Nanobody design against a prophage protein from Enterobacteriaceae

Target, a prophage protein from Enterobacteriaceae (possibly one domain of it): MSQEITLQQAAERAHQIEVICALAEDYPGMMTDSESGAIIGLLKRLSGEVCVFLSDEQERRTLISNEKKCGGVHHVQ

Starting nanobody, with both chains numbered sequentially as shown: QVQLQESGGGLVQPGGSLRLSCAASGDVGGIILEGWYRQSPGKQRELVATIILGGGEAHVYSVKGRFTISRENAKNAWYLQMNSLKPEDTGVYYCHALSESPFDSWGQGTQVTVSS

Computed backbone of the complex, before any changes:
Amino acid sequence: MSQEITLQQAAERAHQIEVICALAEDYPGMMTDSESGAIIGLLKRLSGEVCVFLSDEQERRTLISNEKKCGGVHHVQ
Amino acid sequence: QVQLQESGGGLVQPGGSLRLSCAASGDVGGIILEGWYRQSPGKQRELVATIILGGGEAHVYSVKGRFTISRENAKNAWYLQMNSLKPEDTGVYYCHALSESPFDSWGQGTQVTVSS
């Protein structure tokens, strides 16, 4: 279960994903099935937090835009 | 859970060197990245160096060529060797471990000050 994260944390997650992928791509030896599974599981969870953060941000921006178009309340107040 | 303890920070003159140490305890077998972040005043925390899967030199990433990360397998410890230090390297350095669960484990931080 993900918790709300900050923009800084989301950026850190994205960078961690990039670094893990770069190191795994250049990995000089053979990874075991266990090591590969652990990396994939970590990437799944990291990307999941980024996806949730971005989805929440898109929703927040949509709500702000709709309030401006509708004056923040119905026309009858 | 993973507990991290840093040591080795301090005051150093420009051009000097420092070696930071991180000792890990607890459930260390699940750690995928072992590394260091730093934070300068007024700036965001940034990755300095990391090791994937506790590997040797071929499994390391470092943002600064003057900084080298290494690991001592027998002690669950990793180190940041910082050479040719500059005033811009001043900040709090945190050892960091990344695992599947819990995600981040952080040390409390050690101050590095580069000033003449």

Every structure, contact and ranking described here was computed by a structure prediction model; no assay has tested any of it.

1. The first design carried two substitutions, leucine 33 to phenylalanine in CDR1 and serine 99 to aspartate in CDR3. It came out far behind the starting nanobody in the prediction, so the starting nanobody remained the parent. Leu33 had rested against Ile20 on a target helix, and Ser99 had only grazed the target's Leu42. With both changes in place the model could not settle on a way for the nanobody to sit, so the contacts do not explain the drop. Phenylalanine is still nonpolar, and nothing here separates its effect from that of the new negative charge.

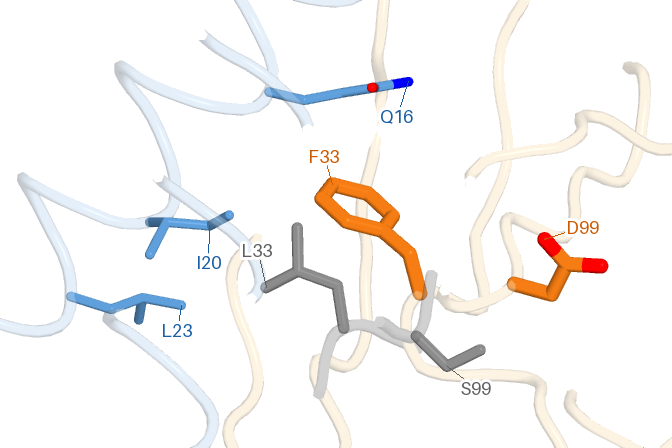
Leucine 33 to phenylalanine and serine 99 to aspartate, with the old side chains in gray, the new ones in orange and the target's Gln16, Ile20 and Leu23 in blue. These views use one predicted model apiece and draw its polar contacts as dashes; the text goes by what most predictions agree on, which may be fewer bonds.

2. This design combined leucine 33 to glutamate in CDR1 with leucine 98 to lysine and phenylalanine 103 to leucine in CDR3. The predicted effect was strongly negative, and the parent stayed as it was. In the parent, Leu33 met the target's Ile20, Leu98 lay against Gln16, Leu42 and Leu46, and Phe103 covered Arg13, Leu42, Arg45, Leu46 and Glu49. No reliable placement was predicted for the variant. A likely reason is that two charged side chains replaced nonpolar ones facing a largely greasy surface, though the three changes cannot be told apart.

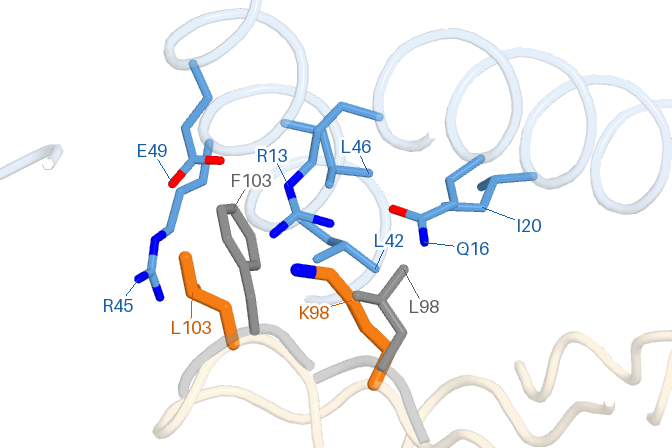
Phenylalanine 103 to leucine and leucine 98 to lysine, laid onto the earlier design's pose, near the target's Arg13, Gln16, Leu42, Arg45 and Leu46.

3. Here leucine 33 to phenylalanine was paired with isoleucine 52 to leucine in CDR2. By the score the design was far inferior to the parent, which was kept. Ile52 had sat against the target's Ile20 and Leu23, close to where Leu33 touched Ile20. Both substitutions keep the side chains nonpolar, so chemistry alone gives no obvious reason for the loss. The model was again unsure of the binding position, which leaves no new contacts to compare.

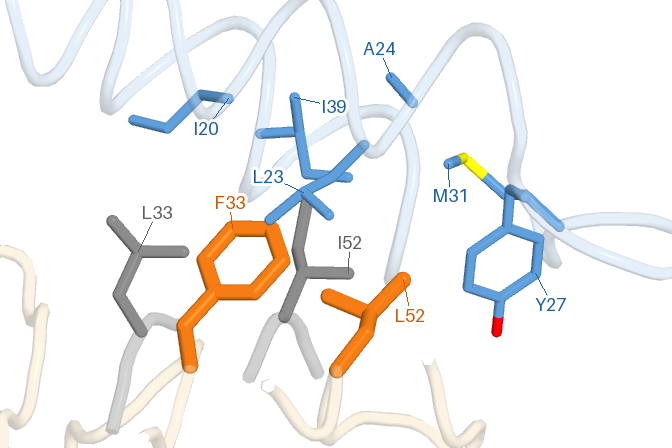
Isoleucine 52 to leucine and leucine 33 to phenylalanine, with the target's Ile20, Leu23, Ala24 and Ile39 among the residues drawn.

4. The substitutions were threonine 50 to serine in CDR2, with glutamate 100 to aspartate and aspartate 104 to tyrosine in CDR3. This design fell a long way behind in the prediction, and the parent did not change. Thr50 made only light contact with the target's Val19 and Leu23. Glu100 lay on Gly41 and its backbone hydrogen-bonded to the target's Arg45, while Asp104 formed a salt bridge with the target's Arg13. The variant had no dependable pose. Tyrosine carries no negative charge to pair with Arg13, which may have contributed, but the other two changes could have mattered as well.

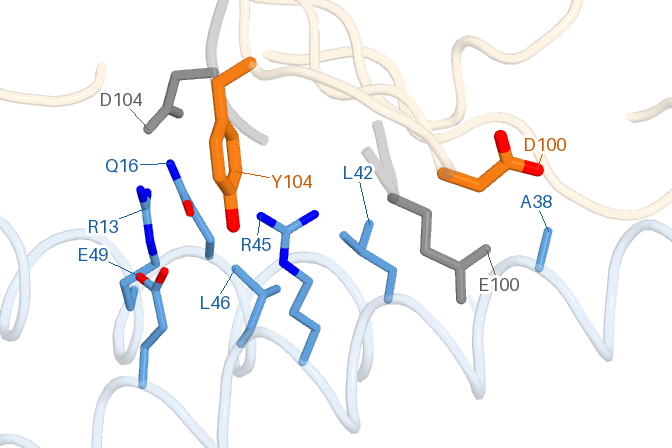
Aspartate 104 to tyrosine and glutamate 100 to aspartate, laid onto the earlier design's pose, near the target's Arg13, Ala38 and Arg45.

5. Isoleucine 32 to arginine in CDR1 was tried with proline 102 to lysine in CDR3. The predicted effect was negative, and large; the parent was retained. Ile32 had been tucked against Ala38 and Leu42, two nonpolar residues on a target helix, whereas Pro102 had no lasting contact with the target. The model gave no trustworthy position for the double variant. Placing a charged arginine against Ala38 and Leu42 is a plausible cause, although the added lysine cannot be ruled out.

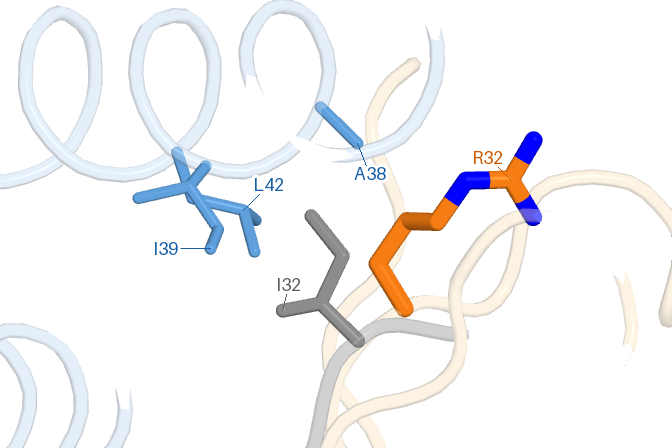
Isoleucine 32 to arginine, facing the target's Ala38, Ile39 and Leu42.

6. This design changed alanine 58 to methionine in CDR2 and phenylalanine 103 to aspartate in CDR3. It was inferior by the score, by a clear margin but less drastically than the designs before it, and the parent stood. Ala58 had touched the target's Pro28, and Met58 held no stable contact. Phe103 had spread over five target residues, while Asp103 merely brushed Gln3. Ser99 and Ser101 gained backbone hydrogen bonds to the target's Arg45, and Leu47 reached Val19, but Glu100 left Gly41. The small, charged aspartate probably could not replace the broad aromatic surface of phenylalanine.

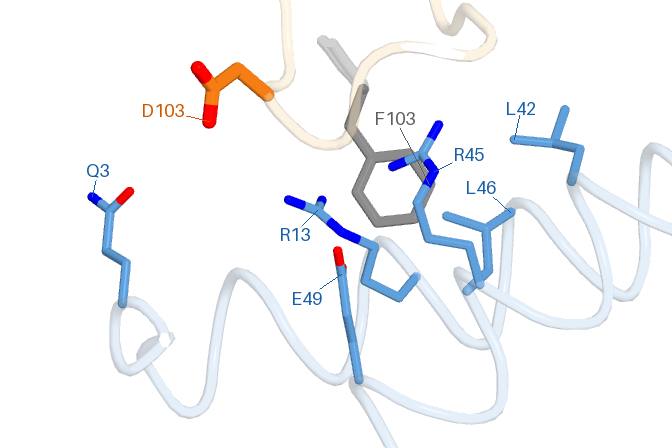
Phenylalanine 103 to aspartate, with the target's Gln3, Arg13, Leu42, Arg45, Leu46 and Glu49.

7. Three substitutions were made together: leucine 33 to phenylalanine, isoleucine 52 to leucine, and proline 102 to alanine in CDR3. This design came out ahead in the prediction and became the new parent. Phe33 now touched the target's Val19 as well as Ile20, Leu52 extended its contacts to Ala24 and Ile39, and Ala102 settled against Leu46, where Pro102 had held nothing steadily. Glu100 moved from Gly41 to Ala38, and Phe103 gave up Leu42. The first two changes had failed as a pair on the same background, so adding alanine 102 made the difference in that setting. Its smaller, more flexible residue may have let the loop adjust.

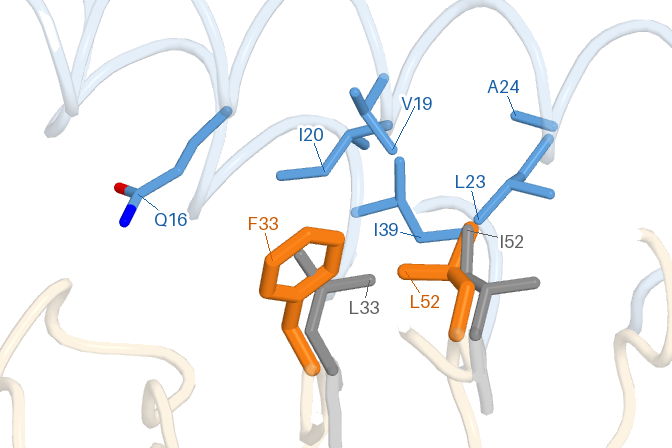
Isoleucine 52 to leucine and leucine 33 to phenylalanine, near the target's Val19, Ile20, Leu23, Ala24 and Ile39.

8. Leucine 52 to isoleucine and alanine 102 to proline restored two starting residues, and serine 101 to glutamine in CDR3 was new. By the score this was far inferior to the parent, so all three were dropped. The parent's Leu52 lay against the target's Ile20, Leu23, Ala24 and Ile39, and its Ala102 met Leu46; Ser101 only skimmed Arg45. The model lost confidence in the pose, so the cause cannot be read from the contacts. The result shows only that Phe33 did not keep its advantage with these three changes present.

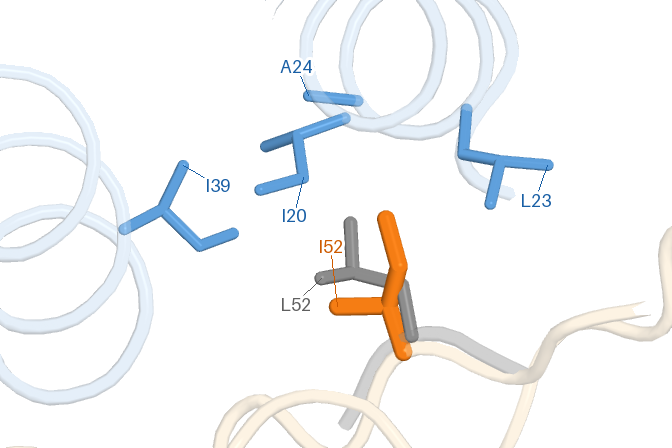
Leucine 52 to isoleucine, laid onto the earlier design's pose, with the target's Ile20, Leu23, Ala24 and Ile39.

9. The next design had glycine 55 to phenylalanine in CDR2, with glutamate 100 to leucine and alanine 102 to phenylalanine in CDR3. Its predicted effect was strongly negative, and the parent was kept. Phe55 did gain contacts, lying on the target's Tyr27, Glu35 and Ile39 with a backbone hydrogen bond to Tyr27. In exchange, Leu100 lost both the contact with Ala38 and the backbone hydrogen bond to the target's Arg45, and Phe102 no longer rested on Leu46. The new aromatic surface in CDR2 apparently did not make up for what CDR3 gave away.

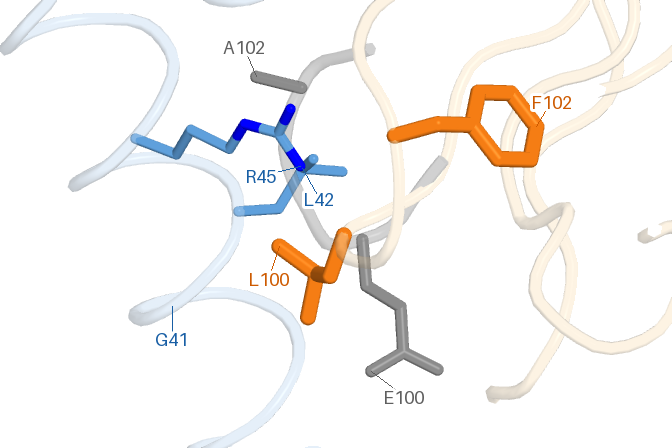
Alanine 102 to phenylalanine and glutamate 100 to leucine, with the old binder laid onto the new pose beside the target's Gly41, Leu42 and Arg45.

10. Threonine 50 to valine in CDR2 was combined with serine 101 to aspartate and alanine 102 to tryptophan in CDR3. The design finished far behind in the prediction and was not carried forward. Thr50 and Ser101 were only lightly in touch with the target, while Ala102 had a definite contact with Leu46. No convincing pose emerged. Tryptophan is much larger than alanine and may have been too bulky for that spot, but the combination does not prove it.

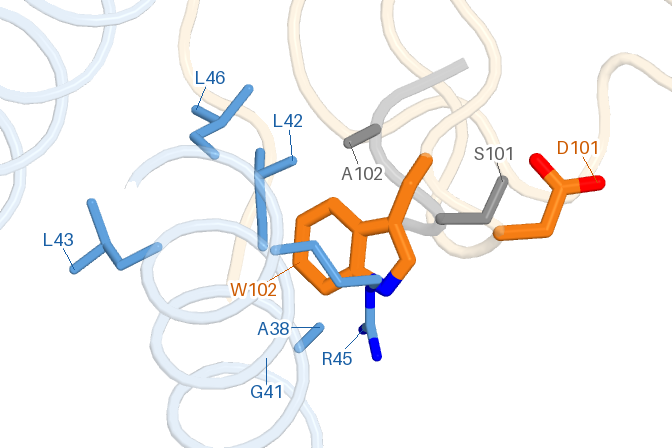
Alanine 102 to tryptophan and serine 101 to aspartate, laid onto the earlier design's pose, near the target's Leu42, Arg45 and Leu46.

11. Both substitutions here fell in CDR2: threonine 50 to alanine and glycine 54 to asparagine. The predicted effect was positive, and this design became the parent. At position 50 the light contact with the target's Val19 and Leu23 was the same before and after, and neither Gly54 nor Asn54 held the target steadily. The contacts therefore do not account for the gain, and it cannot be assigned to either change.

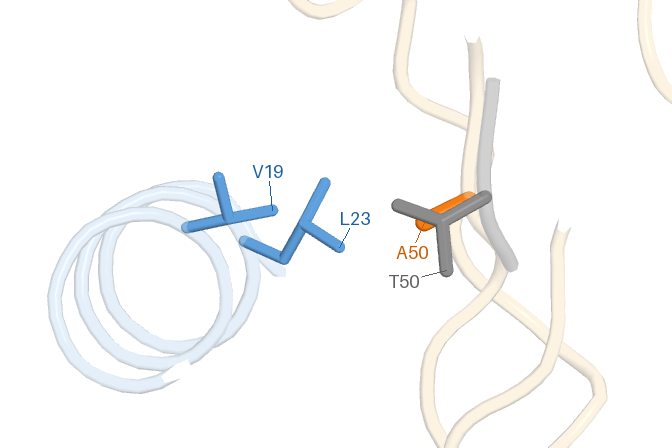
Threonine 50 to alanine, beside the target's Val19 and Leu23.

12. This design joined leucine 53 to phenylalanine and glycine 55 to proline, both in CDR2, with aspartate 104 to asparagine in CDR3. It was plainly inferior by the score, and the parent remained in place. Phe53 kept the contacts with the target's Tyr27, Glu35 and Ile39 and added Ala38, but the backbone hydrogen bond from position 53 to Tyr27 was gone. Asn104 hydrogen-bonded to Gln16 instead of forming the salt bridge with Arg13. Losing that charge pairing, since asparagine is neutral, is one likely contributor among the three changes.

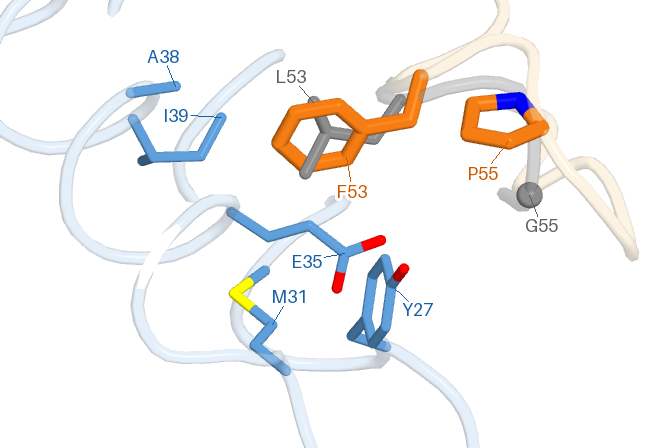
Leucine 53 to phenylalanine and glycine 55 to proline, with the target's Tyr27, Met31, Glu35, Ala38 and Ile39.

13. Phenylalanine 33 to glutamate in CDR1, glycine 55 to isoleucine in CDR2 and serine 101 to glycine in CDR3 were introduced together. The design came out far behind, leaving the parent unchanged. Ile55 gained contact with the target's Leu23, Tyr27 and Met31, but Glu33 only skimmed Val19 and Ile20, which Phe33 had covered well. Leu52 also lost Ala24, and Leu53 lost Tyr27. A charged glutamate is poorly suited to the nonpolar pair Val19 and Ile20, which probably weighed against the design.

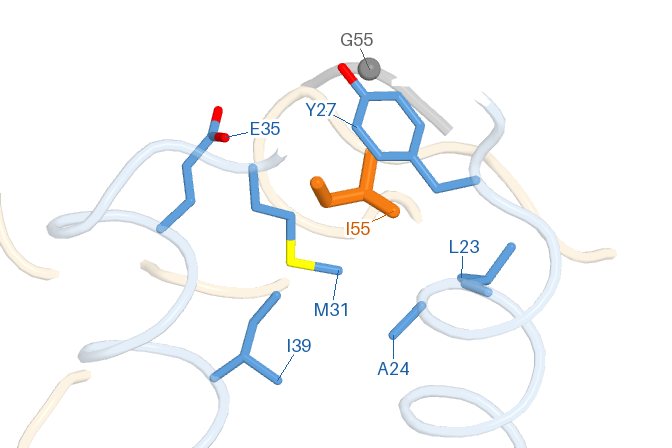
Glycine 55 to isoleucine, near the target's Leu23, Tyr27, Met31 and Ile39.

14. The substitutions were phenylalanine 33 to tyrosine, leucine 52 to tyrosine and serine 101 to aspartate. In the prediction this design was far inferior to the parent, which was retained. Phe33 and Leu52 had both faced nonpolar target residues, sharing Ile20 between them. The variant could not be placed with any certainty. Tyrosine brings a polar hydroxyl group, and at position 52 also more bulk, which may suit this greasy patch less well; the aspartate leaves the cause open.

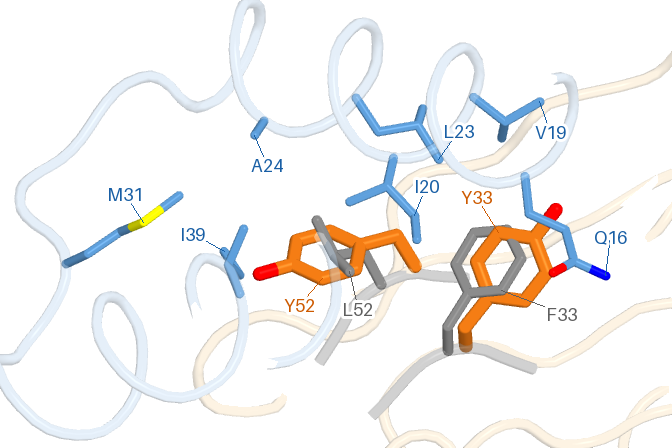
Leucine 52 to tyrosine and phenylalanine 33 to tyrosine, near the target's Val19, Ile20, Leu23, Ala24 and Ile39.

15. Glycine 56 to isoleucine and alanine 58 to asparagine, both in CDR2, were made with serine 99 to aspartate in CDR3. This design came out ahead of the parent and replaced it. Ile56 lay firmly on the target's Tyr27 and Pro28, which Gly56 had scarcely met. Asn58 gave up Ala58's contact with Leu23, and Asp99 touched Leu42 as lightly as Ser99 had. Nearby, Glu57 reached Pro28, the side chain of His59 hydrogen-bonded to the backbone of Leu23, and Phe33 added Gln16. More contact around the Tyr27 and Pro28 loop fits the gain, but no single substitution can claim it.

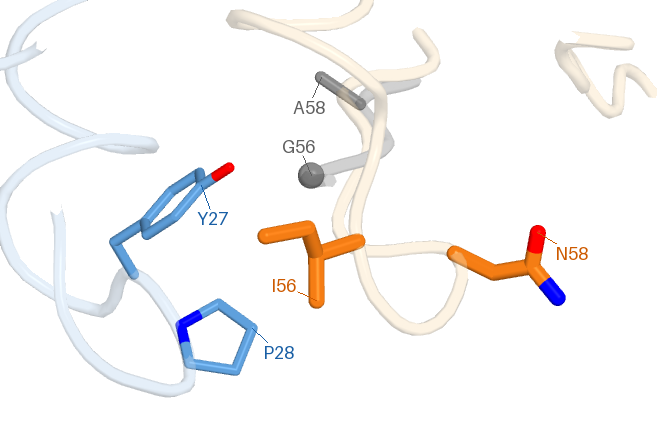
Glycine 56 to isoleucine and alanine 58 to asparagine, with the old binder laid onto the new pose beside the target's Tyr27 and Pro28.

16. Isoleucine 56 to alanine was tried with glutamate 100 to phenylalanine. The predicted effect was close to nil, and the parent was kept. Ala56 retained only a faint contact with the target's Pro28, and Phe100 lost Ala38 but preserved the backbone hydrogen bond to Arg45. That bond comes from the binder's backbone, so it can survive a change of side chain, which may help explain why so little shifted.

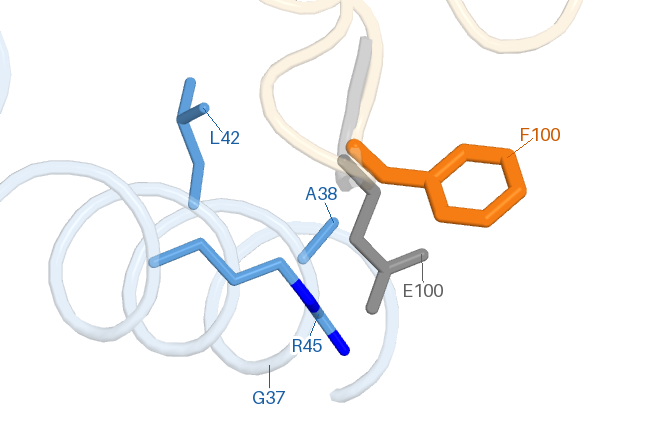
Glutamate 100 to phenylalanine, with the target's Gly37, Ala38, Leu42 and Arg45.

17. Leucine 98 to isoleucine and aspartate 99 to lysine, neighbors in CDR3, were changed together. The design ranked level with the parent, which was not replaced. Ile98 kept Gln16 and Leu42 but released Leu46, and position 99 still made only a light contact with Leu42. Ala102 shifted from the target's Leu46 to its Arg45, while Ile32 picked up Ile39. Isoleucine is as nonpolar as leucine, which probably explains how most of the contact at position 98 was preserved.

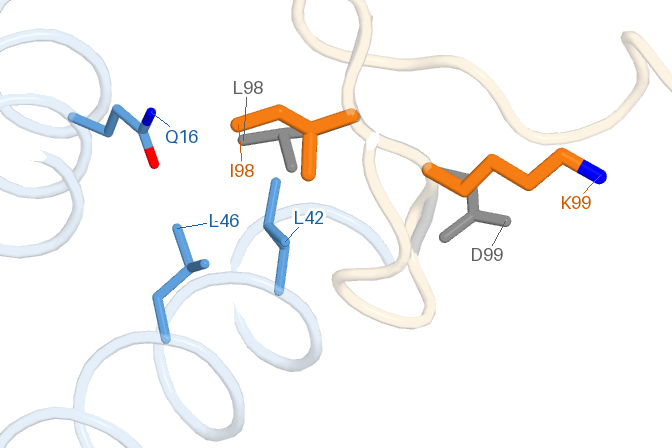
Leucine 98 to isoleucine and aspartate 99 to lysine, with the target's Gln16, Leu42 and Leu46.

The best design overall was the one from trial 15, predicted to be far superior to the starting nanobody: QVQLQESGGGLVQPGGSLRLSCAASGDVGGIIFEGWYRQSPGKQRELVAAILLNGIENHVYSVKGRFTISRENAKNAWYLQMNSLKPEDTGVYYCHALDESAFDSWGQGTQVTVSS

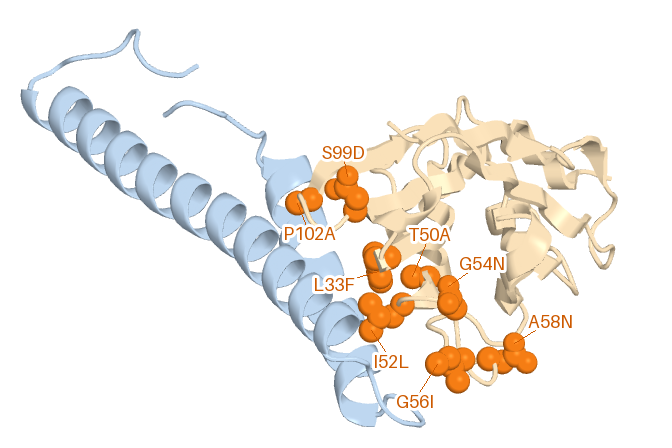
The whole final complex, with the target in pale blue, the binder in pale orange and the side chains that differ from the start as orange spheres.

What this target wants from a binder

The predictions favor a nonpolar center. Phe33, Leu52 and Leu53 cover the target's Val19, Ile20, Leu23 and Ile39, while Ile32 and Leu98 meet Ala38 and Leu42. Glutamate at 33, arginine at 32 and lysine at 98 appeared only in designs that fell far behind, always in company. Phenylalanine at 33 paid off only once alanine 102 was present, and isoleucine at 98 looked tolerable.

Around that center, the predictions favor charge pairing: Asp104 with the target's Arg13, and the binder's Arg45, which was never varied, with Glu12. Both replacements of Asp104 lost ground, though other changes came with them. Position 102 seems to want a small residue, since phenylalanine, tryptophan and a return to proline all sat in losing combinations. Glycine 55 is also best left alone on this evidence, because larger residues there gained contacts in two designs without any overall benefit. Ile56 and His59 serve the Tyr27 and Pro28 loop, but Ile56 may not be essential, and position 99 accepted either charge in designs that ranked well.